Side-chain replacements in a minibinder against a DeoR family regulator

An arginine on one of the target's helices stood out in the binding site, its positive charge paired with two acidic side chains of the starting binder. The target was a DeoR family transcriptional regulator from Parabacteroides, and the binder was a helical miniprotein of 71 residues. All structures and binding outcomes here were computed, not measured.

Target sequence: MSESMTETKLTERQMKMLNLIKELPTITAKKMSETLSVSQRTVERDLSTLKNKGVLMREGKDNDGLWQILITMG

Starting binder: SKMLEASRKHVEEALKKLLKAIKNGASTETIADYAENFADYAENYIDVLQENGISESEARKTIAEIIKRLA

Here is the predicted structure of the unmutated complex.
Amino acid sequence: MSESMTETKLTERQMKMLNLIKELPTITAKKMSETLSVSQRTVERDLSTLKNKGVLMREGKDNDGLWQILITMG
Amino acid sequence: SKMLEASRKHVEEALKKLLKAIKNGASTETIADYAENFADYAENYIDVLQENGISESEARKTIAEIIKRLA
């Protein structure tokens, strides 16, 4: 897939979440919430935003898949 | 709780960075970035407060009080 050179702007929290996902693509929203000390609702909202921006996708079924990062993180 | 304390700290740290950037004459782009970061953490704190039984209205007043104290 051609890498998008999109200059997608990400918040500090979103960047931290992507780093966690890069380290463990099967990480859960609950685990990210615990690691980042933010509510799970906040993490789920950020995940939805990242999916809508084309930064992230869920491979497989919603509750059984793993995350795939679709952008270059540097 | 530990989540409540951490969430408040996130908001305060983000606000302090924004205020420092303003005071130091940072670019409009930098100030906008820090303001967005502050807003994101404030939204999280509102969620955490609501999870702990605080109404949305009271949670938003808490954010306003933090701004008033630190600004």

That arginine, the target's Arg45, met Glu43 and Asp47 on the binder's second helix, which supplied most of the interface. The first helix rested against the target's Ser37 and Val38. Each candidate carried one replacement in the binder and was compared with the template, meaning the best design so far.

Glu36Arg, set against the starting template, was predicted to bind more weakly. The glutamate, on the second helix, had rested against the target's Thr11, whereas the arginine candidate could not be placed reliably. Repulsion from the target's nearby Lys9 was one possible cause.

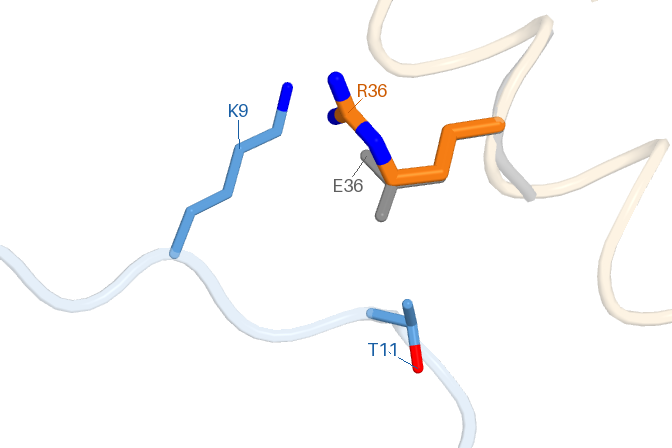
Glu36Arg overlaid on the earlier pose, with the old side chain gray, the new one orange and the target's Lys9 and Thr11 blue. In every panel, a dashed line is a polar contact in that particular model; the description keeps to bonds found in a majority of the models.

Evaluation of Asp33Phe placed it far above the template in predicted binding. This second-helix position traded a salt bridge with the target's Lys9 for packing against its Met15, and an aromatic ring plausibly suited that nonpolar side chain. The binder's Asn37 and Asp40 also gained hydrogen bonds to the target's Glu12 backbone and Thr11, respectively, and binder Tyr41 settled against target Arg13. This candidate became the template.

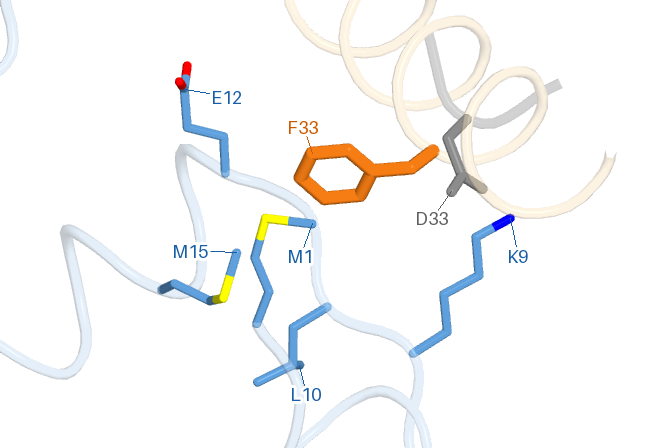
Asp33Phe with the target's Lys9, Leu10, Glu12 and Met15.

The binder was next changed by Asn44Asp, with no net effect on computed binding. Like asparagine, aspartate at this second-helix position lay against the target's Val38 and Thr42 and hydrogen-bonded to Thr42 and the Ser39 backbone. It added a bond to the Ser39 side chain, perhaps offset by the one binder Asp47 lost to Thr42. Asn44 stayed.

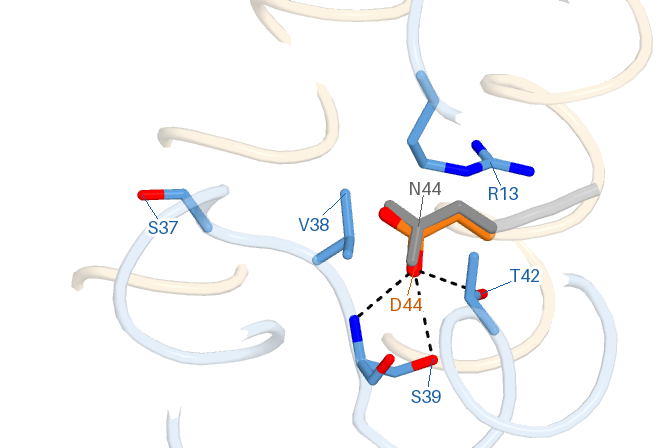
Asn44Asp beside the target's Val38, Ser39 and Thr42.

Phe33Pro was worth a look because it impaired predicted binding. Packing against the target's Met15 disappeared, and binder Asp40 lost contacts with the target's Thr11 and Arg13. Proline lacks the backbone hydrogen that a helix needs, so it may have disturbed the helix as well as removing the ring. Phe33 was kept.

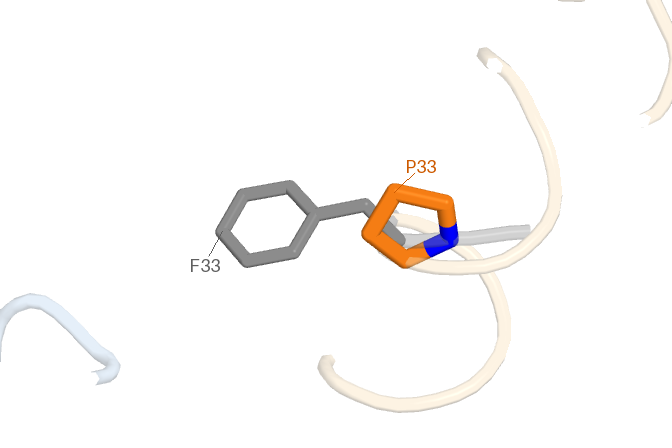
Phe33Pro, with the old binder overlaid on the new pose.

Following Asp40Gln, the binder was expected to bind about as strongly as before. The second-helix aspartate had hydrogen-bonded to the target's Thr11 and formed a salt bridge with its Arg13, but sat near the like charge of its Asp46. Glutamine removed that repulsion and hydrogen-bonded to Arg13, while giving up the salt bridge and the Thr11 bond. Gains and losses may have cancelled, and the template stood.

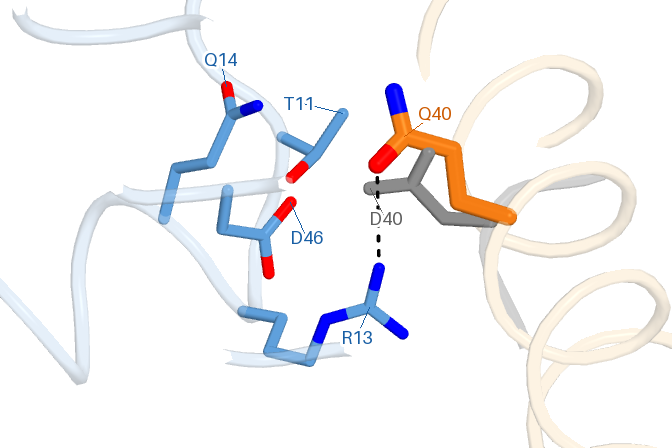
Asp40Gln among the target's Thr11, Arg13, Gln14 and Asp46.

Here is what Asp40Ala did: it raised predicted affinity. Of the aspartate's contacts, only the backbone hydrogen bond with the target's Arg13 remained. Relief from the target's Asp46 was probably not the whole explanation, since glutamine had also removed the charge. A small, helix-favoring side chain may have fitted better, with no polar group to strip of water. Ala40 joined Phe33 in the template.

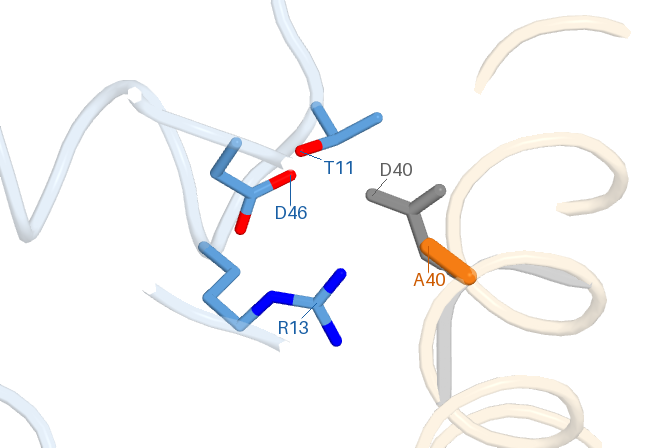
Asp40Ala with the target's Thr11, Arg13 and Asp46.

Asn44Asp, set against this new template, was equivalent in modelled binding. Both side chains made the same contacts with the target's Val38, Ser39 and Thr42, suggesting that shape and hydrogen bonding mattered more here than charge. Asparagine again stayed.

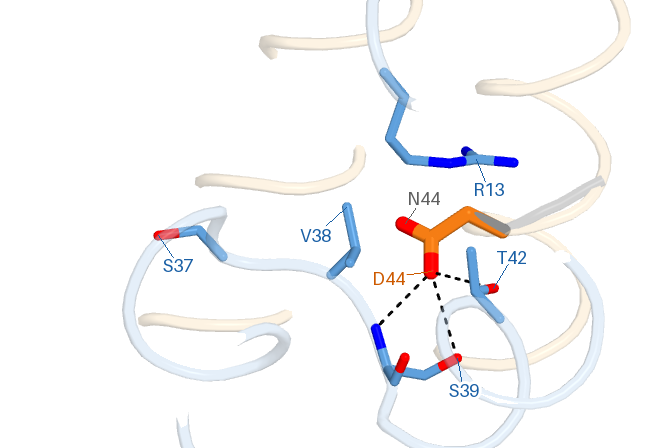
Asn44Asp near the target's Arg13, Val38, Ser39 and Thr42.

The prediction for His10Asn placed it below the template. From the first helix, histidine had hydrogen-bonded to the backbone of the target's Leu36 and Ser37. Asparagine only grazed Leu36, probably for lack of reach. Although binder Met3 gained a contact with target Ser39, the binder's Tyr41 lost its packing against target Arg13, and its Asn44 lost a bond to Ser39. His10 was retained.

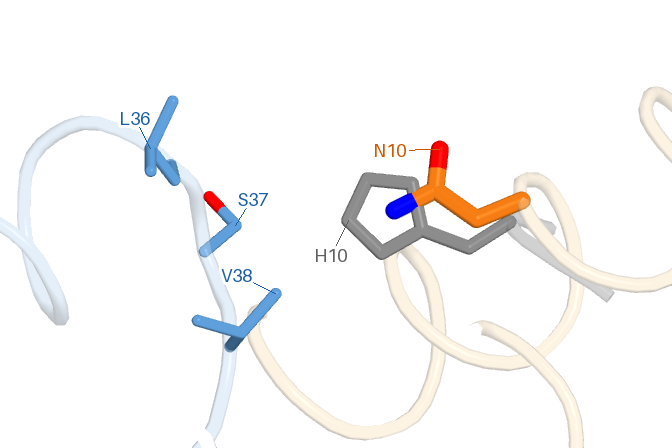
His10Asn beside the target's Leu36, Ser37 and Val38.

The binder was changed by Arg60Leu, and no net effect on predicted binding followed. Neither residue at this third-helix position kept in contact with the target, and the replacement was not carried forward.

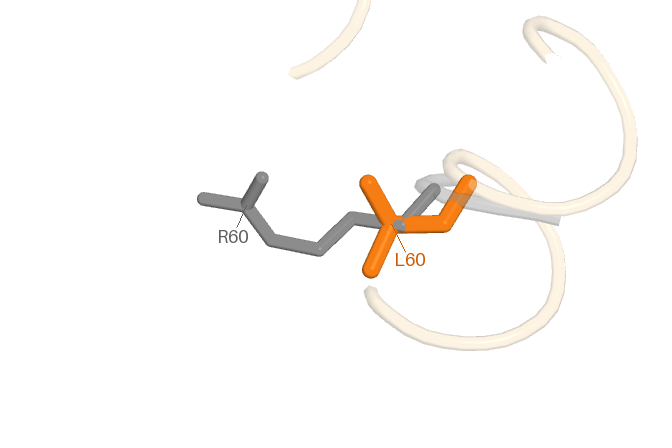
Arg60Leu, with no target residue close enough to draw.

Asn44Ile deserved a look because it greatly impaired modelled binding. Asparagine had hydrogen-bonded to the target's Ser39 and Thr42, while the isoleucine candidate gave no trustworthy bound arrangement. A branched hydrocarbon side chain cannot make those bonds, which may explain why aspartate was tolerated and isoleucine was not. The template kept Asn44.

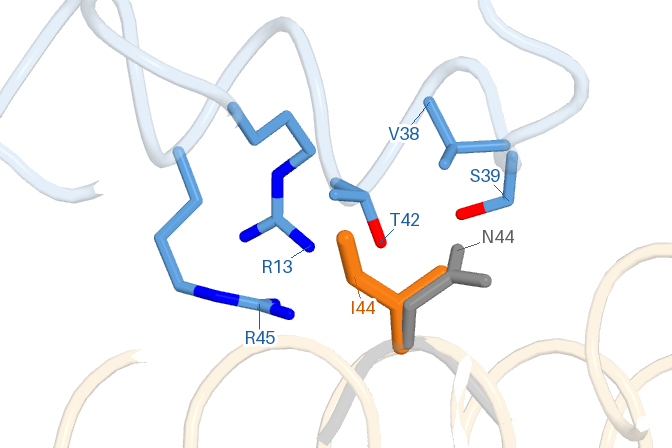
Asn44Ile overlaid on the earlier pose, with the target's Val38, Ser39 and Thr42.

Following Thr62Ile, the binder was predicted to hold the target about as strongly as before. This third-helix position had no lasting target contact with either side chain, and threonine remained.

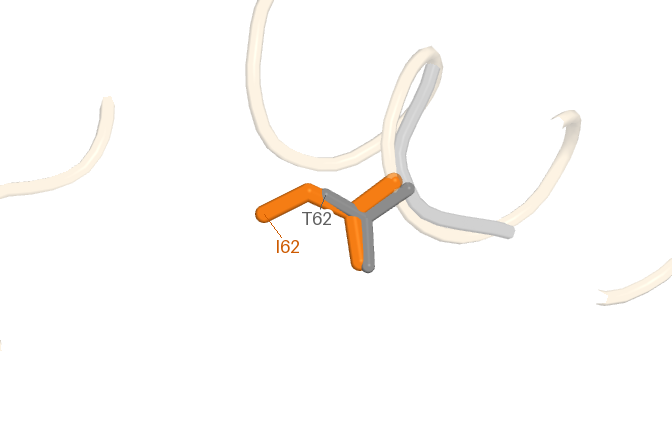
Thr62Ile, with no target residue near enough to show.

As for what Gln50Glu did, it left computed affinity essentially unchanged. Glutamine, late in the second helix, had no stable partner, and glutamate only brushed the target's Arg41. The opposite charges apparently met too loosely to matter, and the template stood.

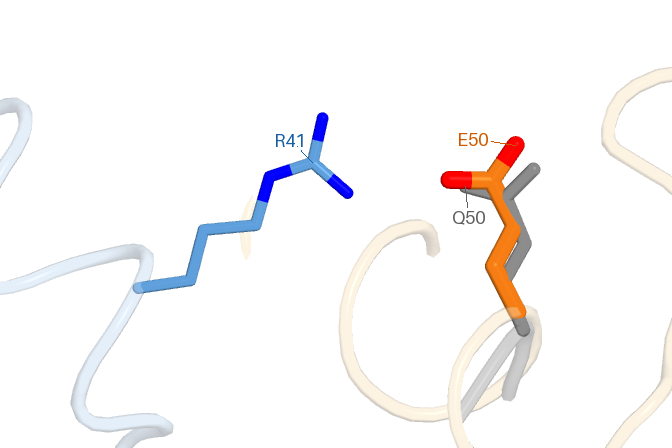
Gln50Glu with the target's Arg41.

Asp47Tyr was about equivalent to the template in predicted binding. The aspartate had formed salt bridges with the target's Arg41 and Arg45 and a hydrogen bond with its Thr42. Tyrosine lay against these residues and hydrogen-bonded to Arg45, so broader packing may have compensated for the lost charge. Asp47 stayed.

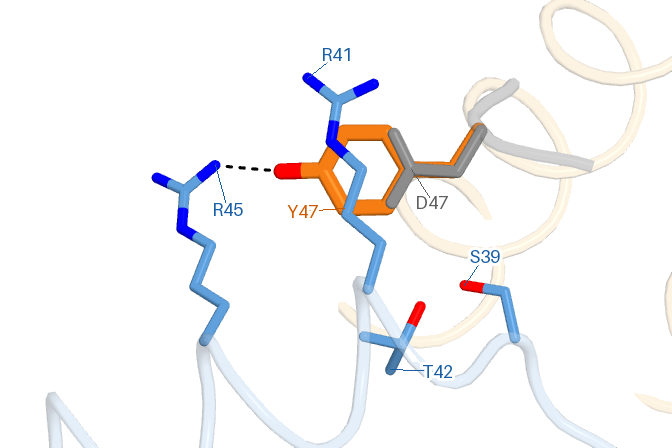
Asp47Tyr among the target's Arg41, Thr42 and Arg45.

Evaluation of Ser7Arg placed its predicted binding far below the template's. The first-helix serine had only lightly touched the target's Ser37, yet with arginine no dependable pose emerged. The long side chain may have lacked room against the target's loop, although no contacts were available to confirm this. Serine was kept.

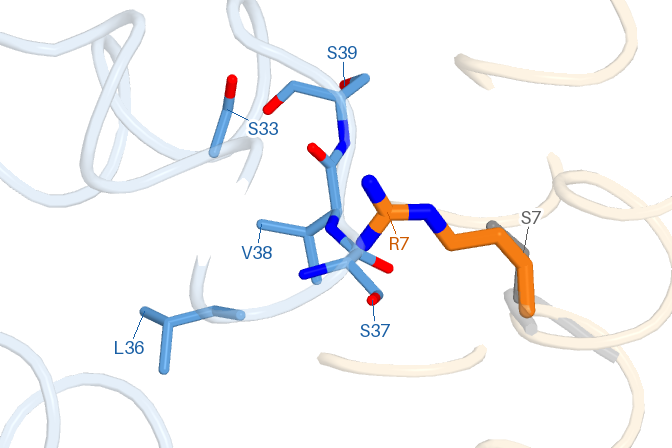
Ser7Arg overlaid on the earlier pose, with the target's Leu36, Ser37, Val38 and Ser39.

The binder was altered by Glu51Asp, with no net effect on expected binding. Near the end of the second helix, glutamate had skimmed the target's Ser39 and Arg41, whereas aspartate formed a salt bridge with Arg41. The contacts did not explain why this brought no gain, and the replacement was set aside.

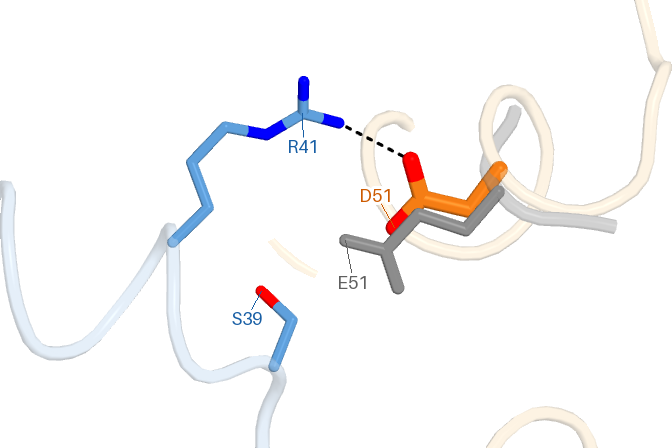
Glu51Asp beside the target's Ser39 and Arg41.

Asp47Glu was worth a look because it hardly moved predicted binding. The longer acid kept the salt bridges to the target's Arg41 and Arg45 and the hydrogen bond to its Thr42. Flexible arginines could presumably accommodate the extra length. The template retained aspartate.

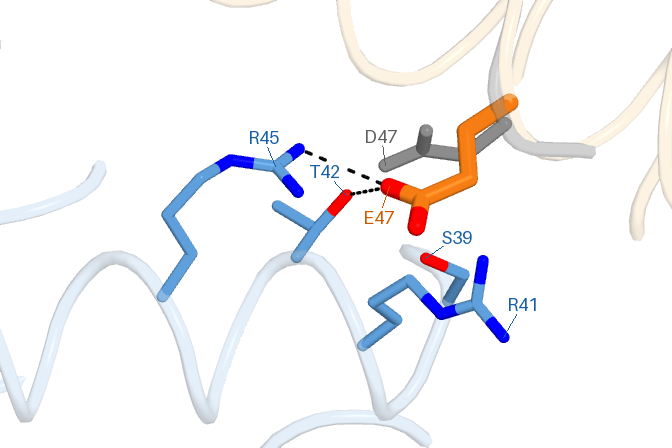
Asp47Glu with the target's Arg41, Thr42 and Arg45.

Following Ala6Gly, modelled binding was about as strong as before. Both residues made only glancing contact from the first helix to the target's Ser37, so the methyl group seemed to contribute little. Alanine stayed.

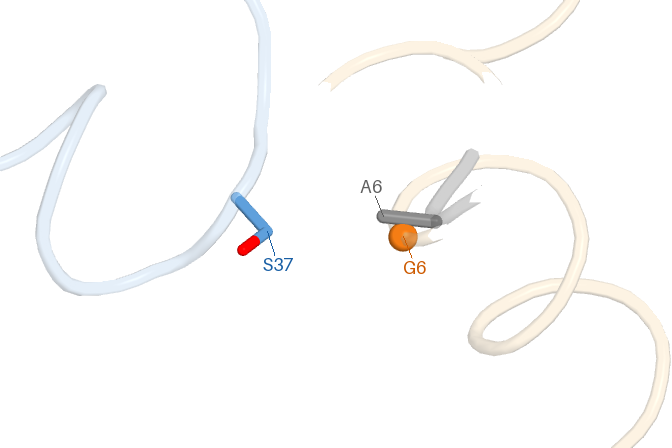
Ala6Gly near the target's Ser37.

Here is what Glu43Asp did: it kept predicted affinity about the same. Glutamate had lain against the target's Arg45 in a salt bridge, and the shorter aspartate scarcely reached it. That bridge may have been dispensable because binder Asp47 also paired with Arg45. The template was unchanged.

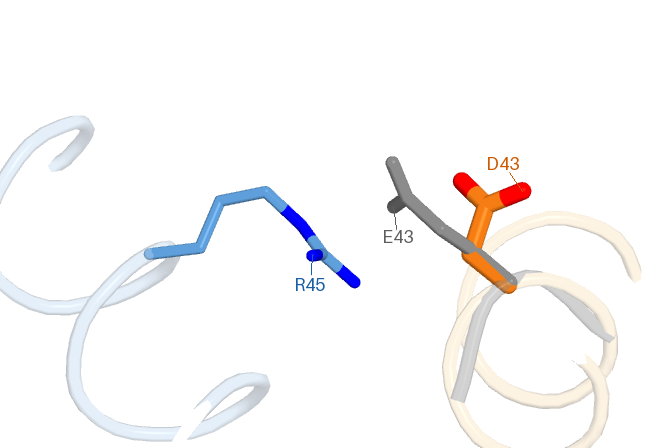
Glu43Asp with the target's Arg45.

The best design overall carried Asp33Phe and Asp40Ala. It was predicted to bind far better than the starting binder, with a confidently modelled interface.

Final binder: SKMLEASRKHVEEALKKLLKAIKNGASTETIAFYAENFAAYAENYIDVLQENGISESEARKTIAEIIKRLA

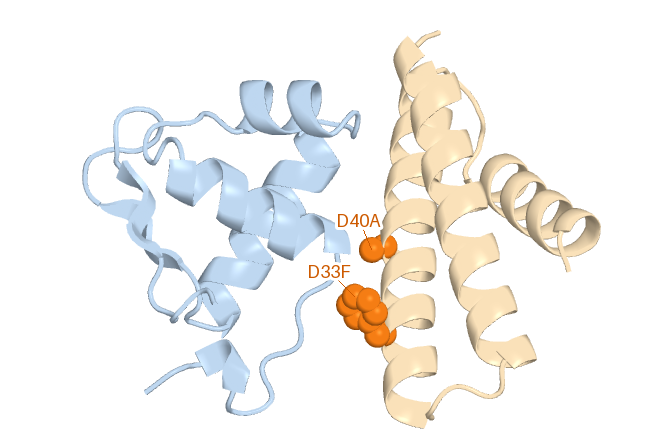
The final complex, with the target pale blue, the binder pale orange and the side chains from Asp33Phe and Asp40Ala as orange spheres.

The predictions favored a binder whose second helix offered a large nonpolar side chain, phenylalanine, at position 33 against the target's Met15, and a small one, alanine, at 40 beside its Arg13. Position 44 called for a compact hydrogen-bonding residue, asparagine or aspartate, facing the target's Ser39 and Thr42. Position 47 accepted either acid or tyrosine against the target's Arg41 and Arg45. On the first helix, histidine was preferred at 10, where it reached the backbone of the target's Leu36 and Ser37. The binder's Lys17, Asn37 and Tyr41 engaged target Glu12, and its Met3 lay against target Ser37 and Val38, but these positions went untested.

The predictions disfavored arginine at binder positions 7 and 36, asparagine at 10, proline at 33 and isoleucine at 44. Replacements on the third helix and adjustments to peripheral salt bridges made little computed difference.